# A nanobody against an SRA1/Sec31 domain-containing protein

The target was an SRA1/Sec31 domain-containing protein from fabids, and its sequence may cover just one domain. The site was a largely helical surface with a short loop at one side.

Target sequence: MSHQKSVITTLTRLFNETSEALGGARANPGKKREIEDNSRKIGALFAKLNSGDISRNAADKLVQLCQALDNGDFGTALQIQVLLTTSEWDECNFWLATLKRMIKTRQNVRL

Starting nanobody (VHH) sequence: QVQLVETGGGLVQAGGSLRLSCATSGFSIRFYVMGWYRQAPGKERELVASIINENVAFYADSVKGRFTISRDNAKNTISLEMNSLKPDDTAVYYCNIPQGSPSGPKNWGQGTQVTVSS

Folding the sequences together gives this model.
Amino acid sequence: MSHQKSVITTLTRLFNETSEALGGARANPGKKREIEDNSRKIGALFAKLNSGDISRNAADKLVQLCQALDNGDFGTALQIQVLLTTSEWDECNFWLATLKRMIKTRQNVRL
Amino acid sequence: QVQLVETGGGLVQAGGSLRLSCATSGFSIRFYVMGWYRQAPGKERELVASIINENVAFYADSVKGRFTISRDNAKNTISLEMNSLKPDDTAVYYCNIPQGSPSGPKNWGQGTQVTVSS
Repeated sequence: MSHQKSVITTLTRLFNETSEALGGARANPGKKREIEDNSRKIGALFAKLNSGDISRNAADKLVQLCQALDNGDFGTALQIQVLLTTSEWDECNFWLATLKRMIKTRQNVRL
Repeated sequence: QVQLVETGGGLVQAGGSLRLSCATSGFSIRFYVMGWYRQAPGKERELVASIINENVAFYADSVKGRFTISRDNAKNTISLEMNSLKPDDTAVYYCNIPQGSPSGPKNWGQGTQVTVSS
């Protein structure tokens, strides 16, 4: 089991759950544009994971972030997103804000 | 509501090729990661490939380099091109949304049988 597979699995779930929360096909035009932006940004992260073009430090933090998401611990996930922002910005900035937005969207629809 | 119709399966000799297609209705694929799955007799259904957008896909190790997933959001279809087929690829193939969707297993189609003979 690789870091790549676990991160992709968890973030796929987050993406699909976020798309559903935004309304999916019934979303207003603004929400549809948000889903499409999420797809582009998270797709870029997936492409880097597929090619191995990600530093050990960023990969380790992503694994920890995804573990928190799997446990429903959105607070810890957001704290780790801040760590990625402060310590891995140059590598990760393209998708970091999108990741934060998706986590917050998912957090706001929990039980 | 959501309907998934898989086609393109058949009997093929090892080394052969097949192209599977999944027509979806009641659901717009453009807003979701979509996947192809397979289930051999007596085994659990497993993810074969998934695709987040037209340019980015993920593959199980057992099919990397041999299978290509693609999507056409305008036609609401997902395809799986299978090359260099092996007897171990014999299974019923299904398309669906990866795990974590409310539309999970109860939205499975009938699937399409792929049989690879030696």

All structures were computed, and each swap's effect was deduced from how a model rated the interface, without any measurement. Numbering runs sequentially along each chain and follows no antibody scheme. Each candidate was made from, and compared with, the best design up to that point, called the parent sequence.

## CDR1 and the other binding loops

The first candidate combined I52N and F58W in CDR2, and its predicted binding was far weaker. The binder's Ile52 had rested against target Phe15, Ile42, Gly43 and Phe46, and its Phe58 against target Gln4, Lys5 and Ile8. A polar asparagine probably suited the first, hydrophobic patch poorly, but there was no reliable pose, and neither swap was tested alone.

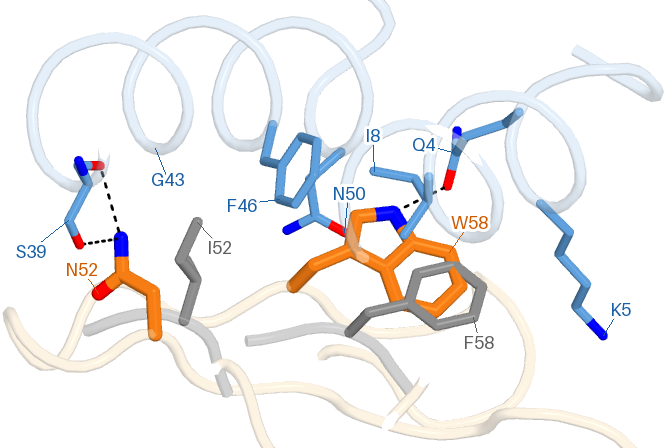
I52N and F58W, with old side chains in gray, new ones in orange, and target residues including Lys5, Ile8 and Phe46 in blue. Each close-up shows one of several predicted models, with close polar atoms joined by dashes; the text goes by what most predictions agree on, which may be fewer bonds.

Pairing F31L in CDR1 with G100Y in CDR3 weakened predicted binding. The binder's Phe31 had covered target Gly24, Ala25, Lys32 and Ile35, whereas leucine reached only Gly24 and Ile35. The new tyrosine met target Arg13, Glu17 and Arg106, while binder Asn53 lost its hydrogen bond to the target's Ser39 backbone. The losses may have outweighed the added packing.

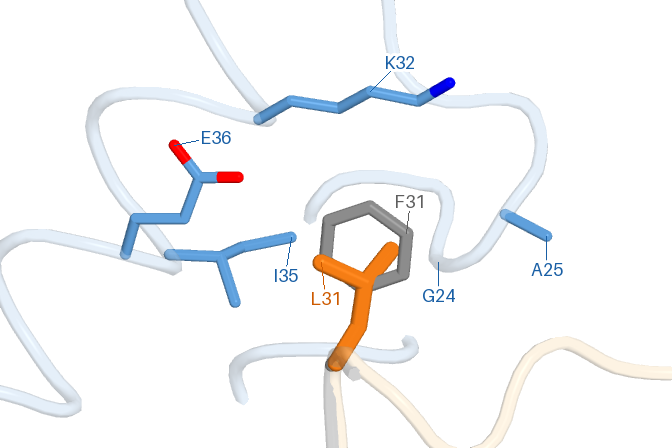
F31L beside target Gly24, Ala25, Lys32 and Ile35.

With F31L and the CDR3 swap P98Q, modelled binding was much weaker. Leucine again fell short of target Ala25 and Lys32. Glutamine kept proline's contact with target Thr12 and added a backbone hydrogen bond to Asn16, but binder Ile52 came away from target Phe15. Losing the rigid proline may also have loosened CDR3.

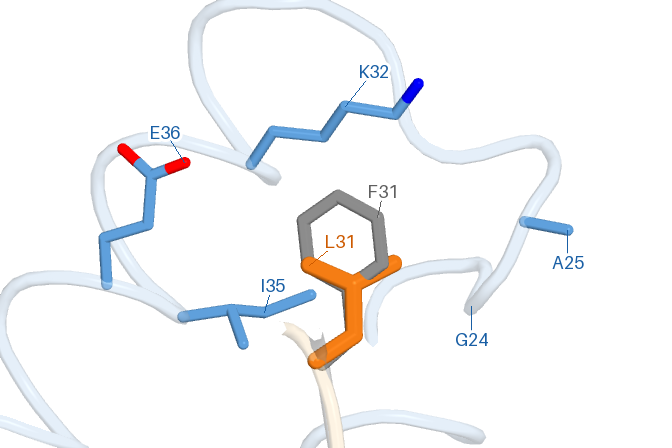
F31L among target Gly24, Ala25, Lys32, Ile35 and Glu36.

F31V with G100N also gave far weaker predicted binding. Valine retained the backbone hydrogen bond to target Ser19 but, like leucine, missed Ala25 and Lys32. Asparagine at binder position 100 only grazed target Arg13, apparently offering little in return.

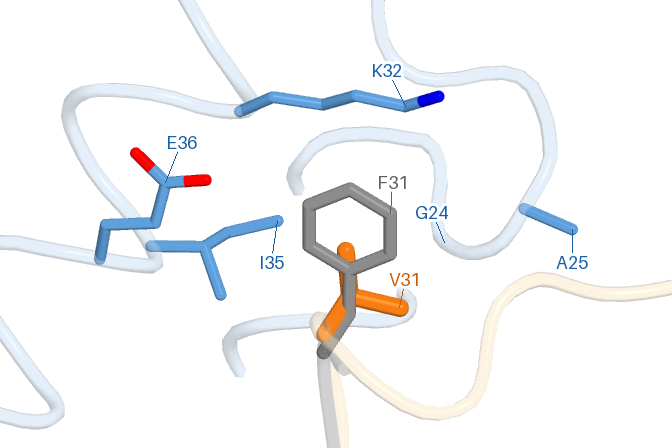
F31V facing target Gly24, Ala25, Lys32 and Ile35.

G104L, in CDR3, left predicted binding about the same. The glycine had made no lasting contact, and leucine lay against target Glu20. Binder Pro98 and Ser101 also picked up contacts with target Asn16 and Glu17, respectively. The contacts did not explain the lack of benefit, and the swap was not kept.

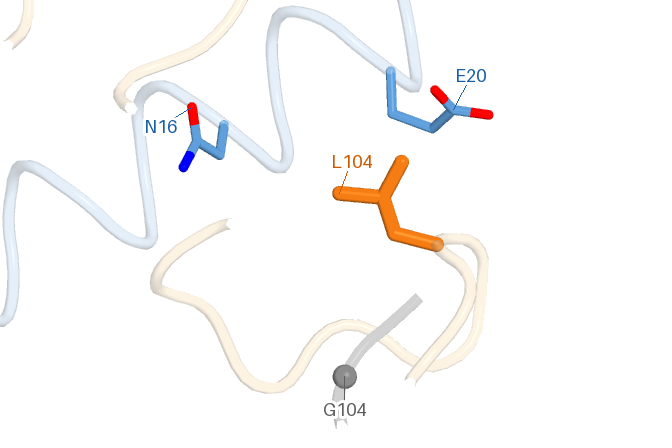
G104L near target Asn16 and Glu20, with the old binder overlaid on the new pose.

On its own, F31N made computed binding far weaker. Asparagine hydrogen-bonded to the backbone of target Gly24 and still touched Ile35, but the ring's packing against Gly24, Ala25 and Lys32 was gone. This single swap suggested that a broad nonpolar face was worth more here than an extra hydrogen bond.

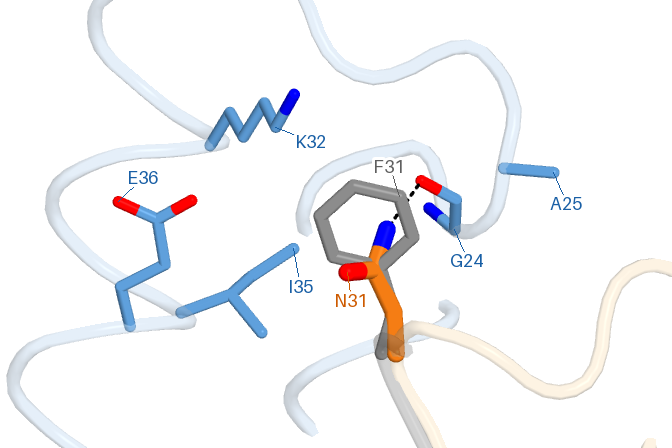
F31N next to target Gly24, Ala25, Lys32 and Ile35.

A candidate carrying F31H, V33H, N53H and P102N was predicted to bind much more weakly. Besides replacing the binder's Phe31, it put a larger, polar ring where Val33 had fitted against target Thr12 and Phe15, and changed the asparagine that bonded to target Ser39. Binder Pro102 had only brushed target Glu20. With no trustworthy pose, the cause remained open.

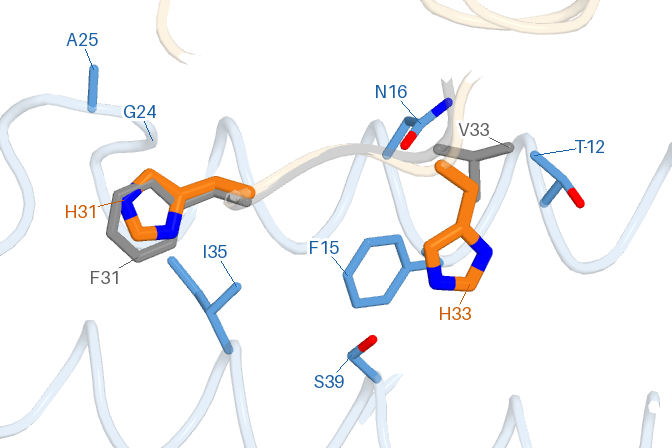
F31H and V33H with target Thr12, Phe15, Asn16, Gly24 and Ile35.

F31D, Y32E, F58I and G100E together weakened predicted binding greatly, and the complex could not be modelled with confidence. The binder's Tyr32 had lain against target Asn16 and Ser19 and hydrogen-bonded to Glu20. The swaps removed three aromatic rings and added acids that target Glu17 and Glu20 may have repelled. The starting design remained the parent sequence.

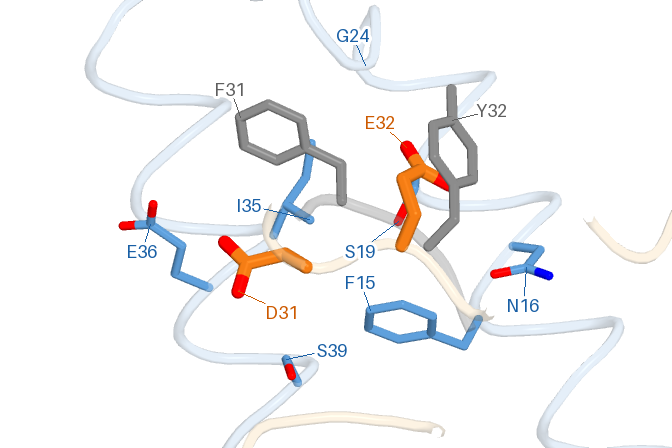
F31D and Y32E overlaid on the earlier pose, near target Asn16, Ser19, Gly24 and Ile35.

## The CDR2 and CDR1 sides of the site

F58D strengthened predicted binding and was carried forward. Where phenylalanine had simply leaned on target Gln4, Lys5 and Ile8, aspartate formed a salt bridge with Lys5 and still touched Ile8. Binder Tyr59 gained a backbone hydrogen bond to the same lysine. Charge pairing probably explained the gain, even though the binder's Lys64 now sat close to that positive charge.

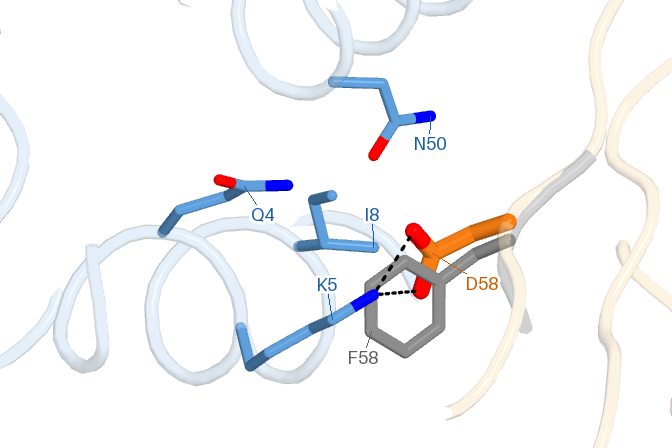
F58D beside target Gln4, Lys5, Ile8 and Asn50.

The CDR1 swap S28T made no appreciable difference to modelled binding. Threonine's extra methyl group turned a glancing contact with target Ala25 into packing, perhaps too little at this rim of the site to matter. The parent sequence kept its serine.

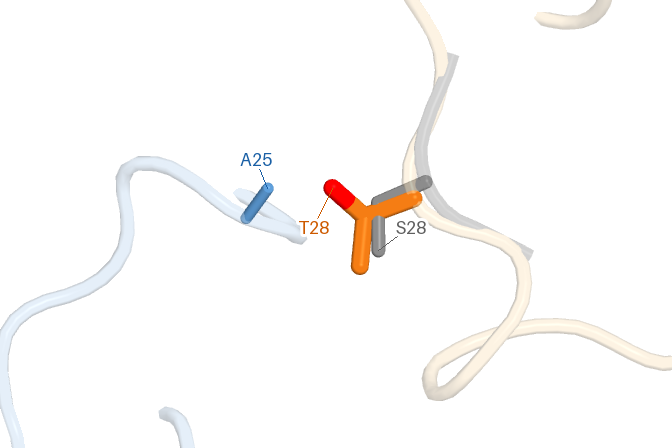
S28T next to target Ala25.

Predicted binding became far weaker with S28F, F31L, Y32T and D58W. The candidate gave up the rings at binder positions 31 and 32, added bulk near target Ala25, and removed the acid paired with target Lys5. No dependable pose emerged to show which change mattered most.

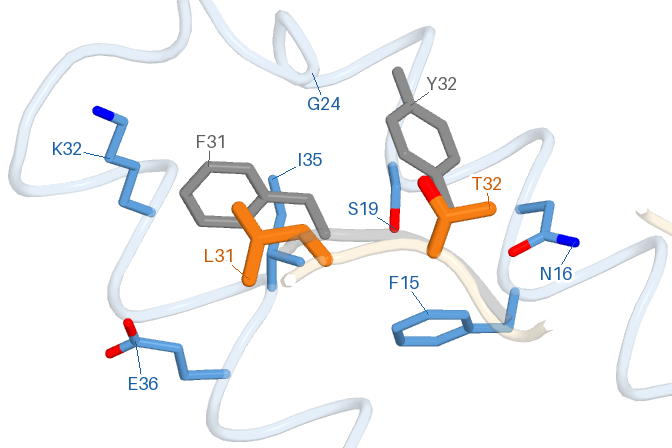
F31L and Y32T with target Asn16, Ser19, Gly24, Lys32 and Ile35.

N53G with the reversion D58F gave weaker computed binding. Glycine still bonded to target Ser39 through its backbone but lacked asparagine's side-chain hydrogen bonds. Phenylalanine touched target Lys5 and Ile8 again, at the cost of the salt bridge and the bond from binder Tyr59. Undoing F58D could have accounted for the decline, leaving the effect of N53G uncertain.

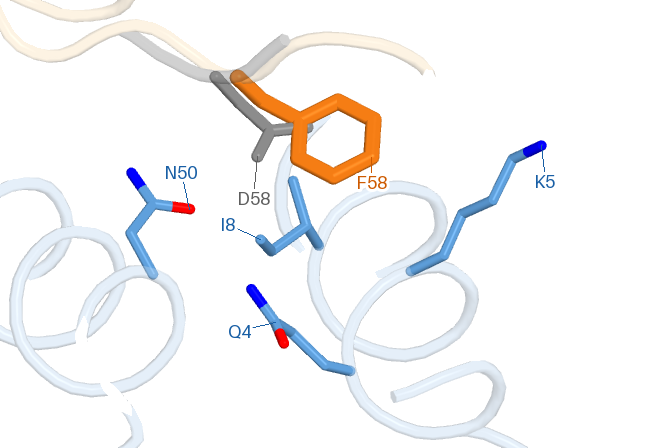
D58F facing target Gln4, Lys5, Ile8 and Asn50.

When Y32W was joined by S103A, predicted binding was much weaker. Tryptophan still covered target Asn16, Ser19 and Glu20, but lost tyrosine's hydrogen bond to Glu20. Binder position 103 had no persistent contact before or after, so the missing hydroxyl or the bulkier ring was the likelier cause.

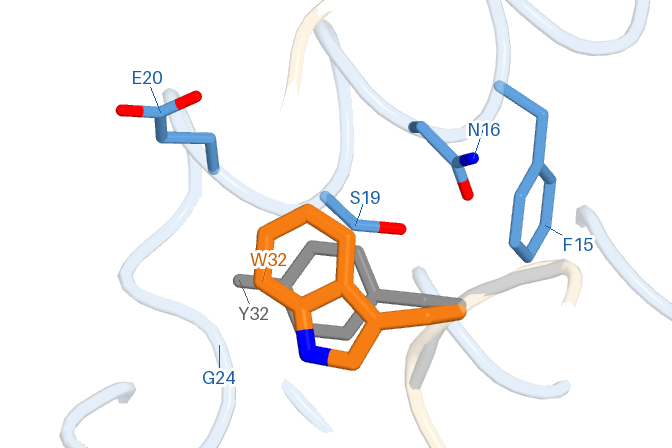
Y32W among target Phe15, Asn16, Ser19 and Glu20.

F31Y and H100 in place of glycine (G100H) produced stronger predicted binding, and both entered the parent sequence. Tyrosine preserved the packing on target Gly24, Ala25, Lys32 and Ile35 that smaller residues had partly lost. Histidine traded a backbone hydrogen bond with target Glu17, which glycine made in this parent, for packing on Thr9, Thr12 and Arg13. A salt bridge between binder Arg30 and target Glu36 disappeared. Neither swap could be credited alone.

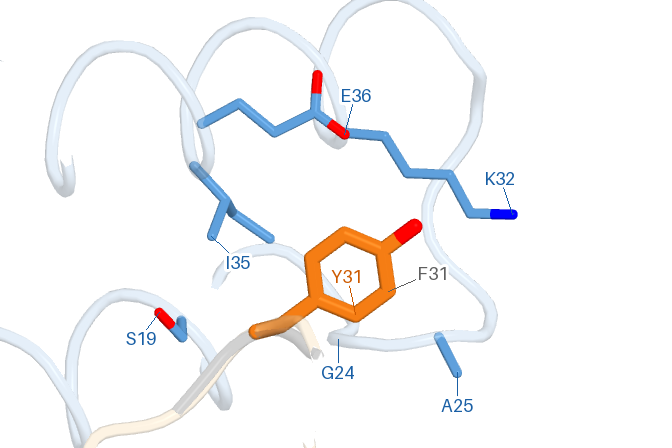
F31Y against target Ser19, Gly24, Ala25, Lys32 and Ile35.

The CDR2 pair V56T and D58I weakened modelled binding. Threonine sat on target Gly43 as valine had, but isoleucine left target Lys5 and Ile8 for Phe46 and Asn50. Backbone hydrogen bonds from binder Ala57 to target Asn50 and from binder Tyr59 to target Lys5 went too, again suggesting that the aspartate helped hold this edge in place.

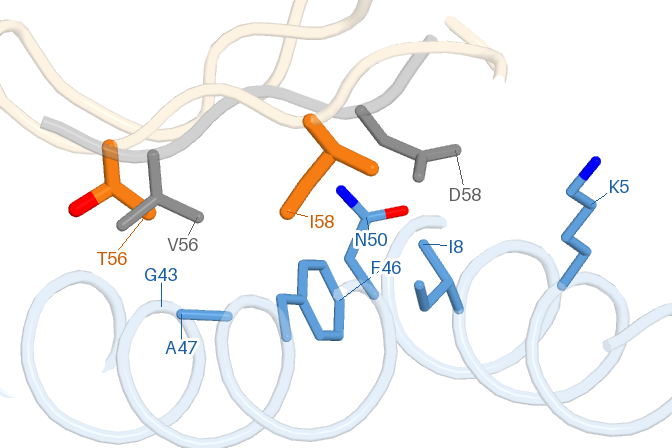
V56T and D58I near target Lys5, Ile8, Gly43, Phe46 and Asn50.

## CDR3 and the middle of the site

A57G, Q99P, H100G and S103R together made predicted binding stronger, and all were kept. The binder's Arg103 formed a salt bridge with target Glu20, despite lying near the like-charged target Arg26. Restored binder Gly100 regained its backbone bond with target Glu17, and binder Gly57 preserved the one to target Asn50. The new proline only skimmed target Thr12, Arg13 and Asn16, but may have stiffened the loop. The individual contributions were not separated.

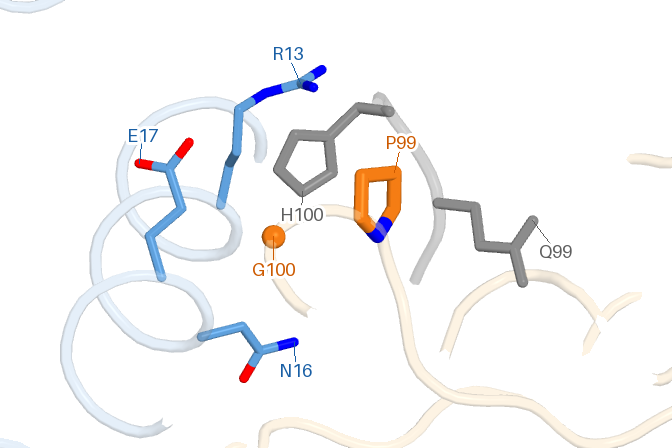
H100G and Q99P near target Arg13, Asn16 and Glu17, with the old binder overlaid on the new pose.

The single swap V33Y left predicted binding far weaker. Valine had nestled against target Thr12 and Phe15 while its backbone bonded to Asn16. The candidate had no reliable pose, but tyrosine was plausibly too large for this central spot.

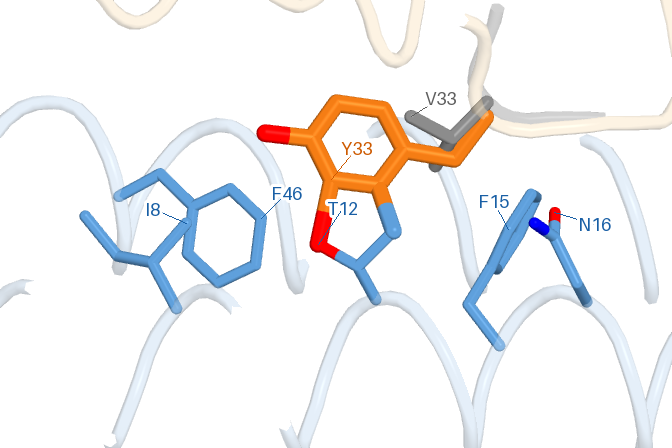
V33Y with target Ile8, Thr12, Phe15, Asn16 and Phe46.

Computed binding was weaker after I97E, at the start of CDR3. Both side chains scarcely reached target Asn16, but neighbouring binder Pro98 lost its backbone hydrogen bond to that residue. New packing by binder Val33 and Pro102 did not compensate, and the charge may have acted indirectly by shifting the loop.

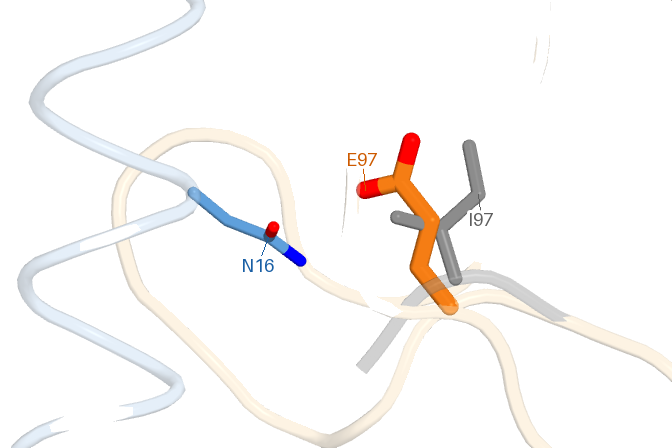
I97E beside target Asn16.

Combining Y31G, D58K, P98V and S101N led to far weaker predicted binding. These swaps stripped the ring from binder position 31, set a positive charge opposite target Lys5, and replaced both the proline on target Thr12 and the serine hydrogen-bonded to target Glu20. Any of them could have contributed, and the pose was too uncertain to say more.

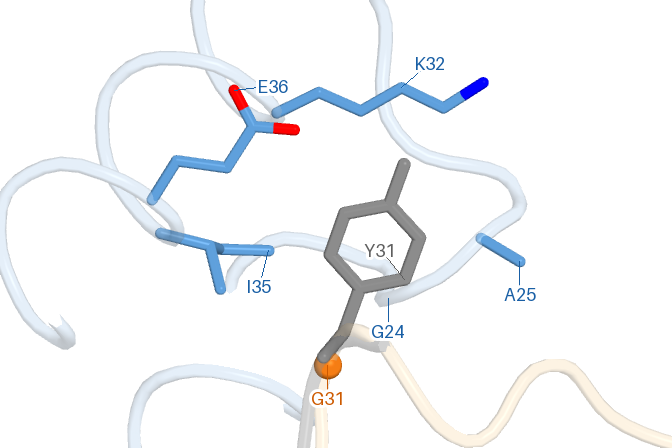
Y31G overlaid on the earlier pose, near target Gly24, Ala25, Lys32 and Ile35.

## The whole interface

The best design differed from the start by F31Y, A57G, F58D, Q99P and S103R. Its predicted binding was far stronger than the starting nanobody's, and its interface was modelled with confidence.

Final sequence: QVQLVETGGGLVQAGGSLRLSCATSGFSIRYYVMGWYRQAPGKERELVASIINENVGDYADSVKGRFTISRDNAKNTISLEMNSLKPDDTAVYYCNIPPGSPRGPKNWGQGTQVTVSS

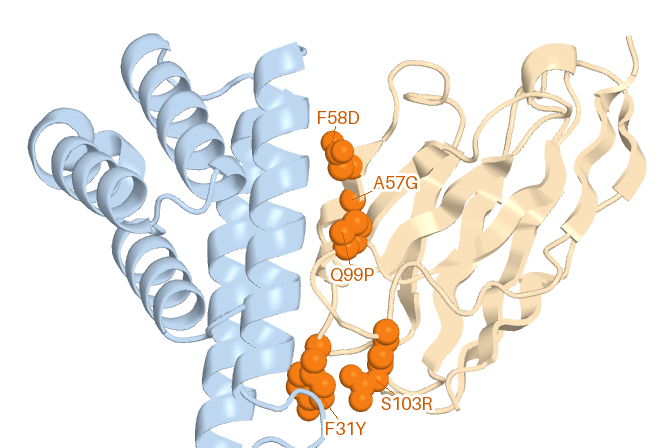
The final complex, with the target in pale blue, the binder in pale orange, and side chains that differ from the start as orange spheres.

In CDR1, the predictions favored phenylalanine or tyrosine at position 31, spanning target Gly24, Ala25, Lys32 and Ile35. They also favored binder Tyr32, hydrogen-bonded to target Glu20, and a compact valine at 33 against target Thr12 and Phe15.

In CDR2, the clearest preference was for aspartate at 58, opposite target Lys5. The best design also kept hydrophobic Ile52 on the patch around target Phe46, and polar Asn53 on target Ser39. In CDR3, binder Pro98 and Gly100 made backbone bonds to target Asn16 and Glu17, while binder Ser101 and Arg103 engaged target Glu20. Apart from position 58, these CDR2 and CDR3 positions were changed only in combinations, so their roles were less certain.

The predictions argued against small side chains at binder position 31, bulk at 33 and an acid at 97. More tentatively, they disfavored replacing the binder's Tyr32, making position 52 polar, or giving up the negative charge at 58.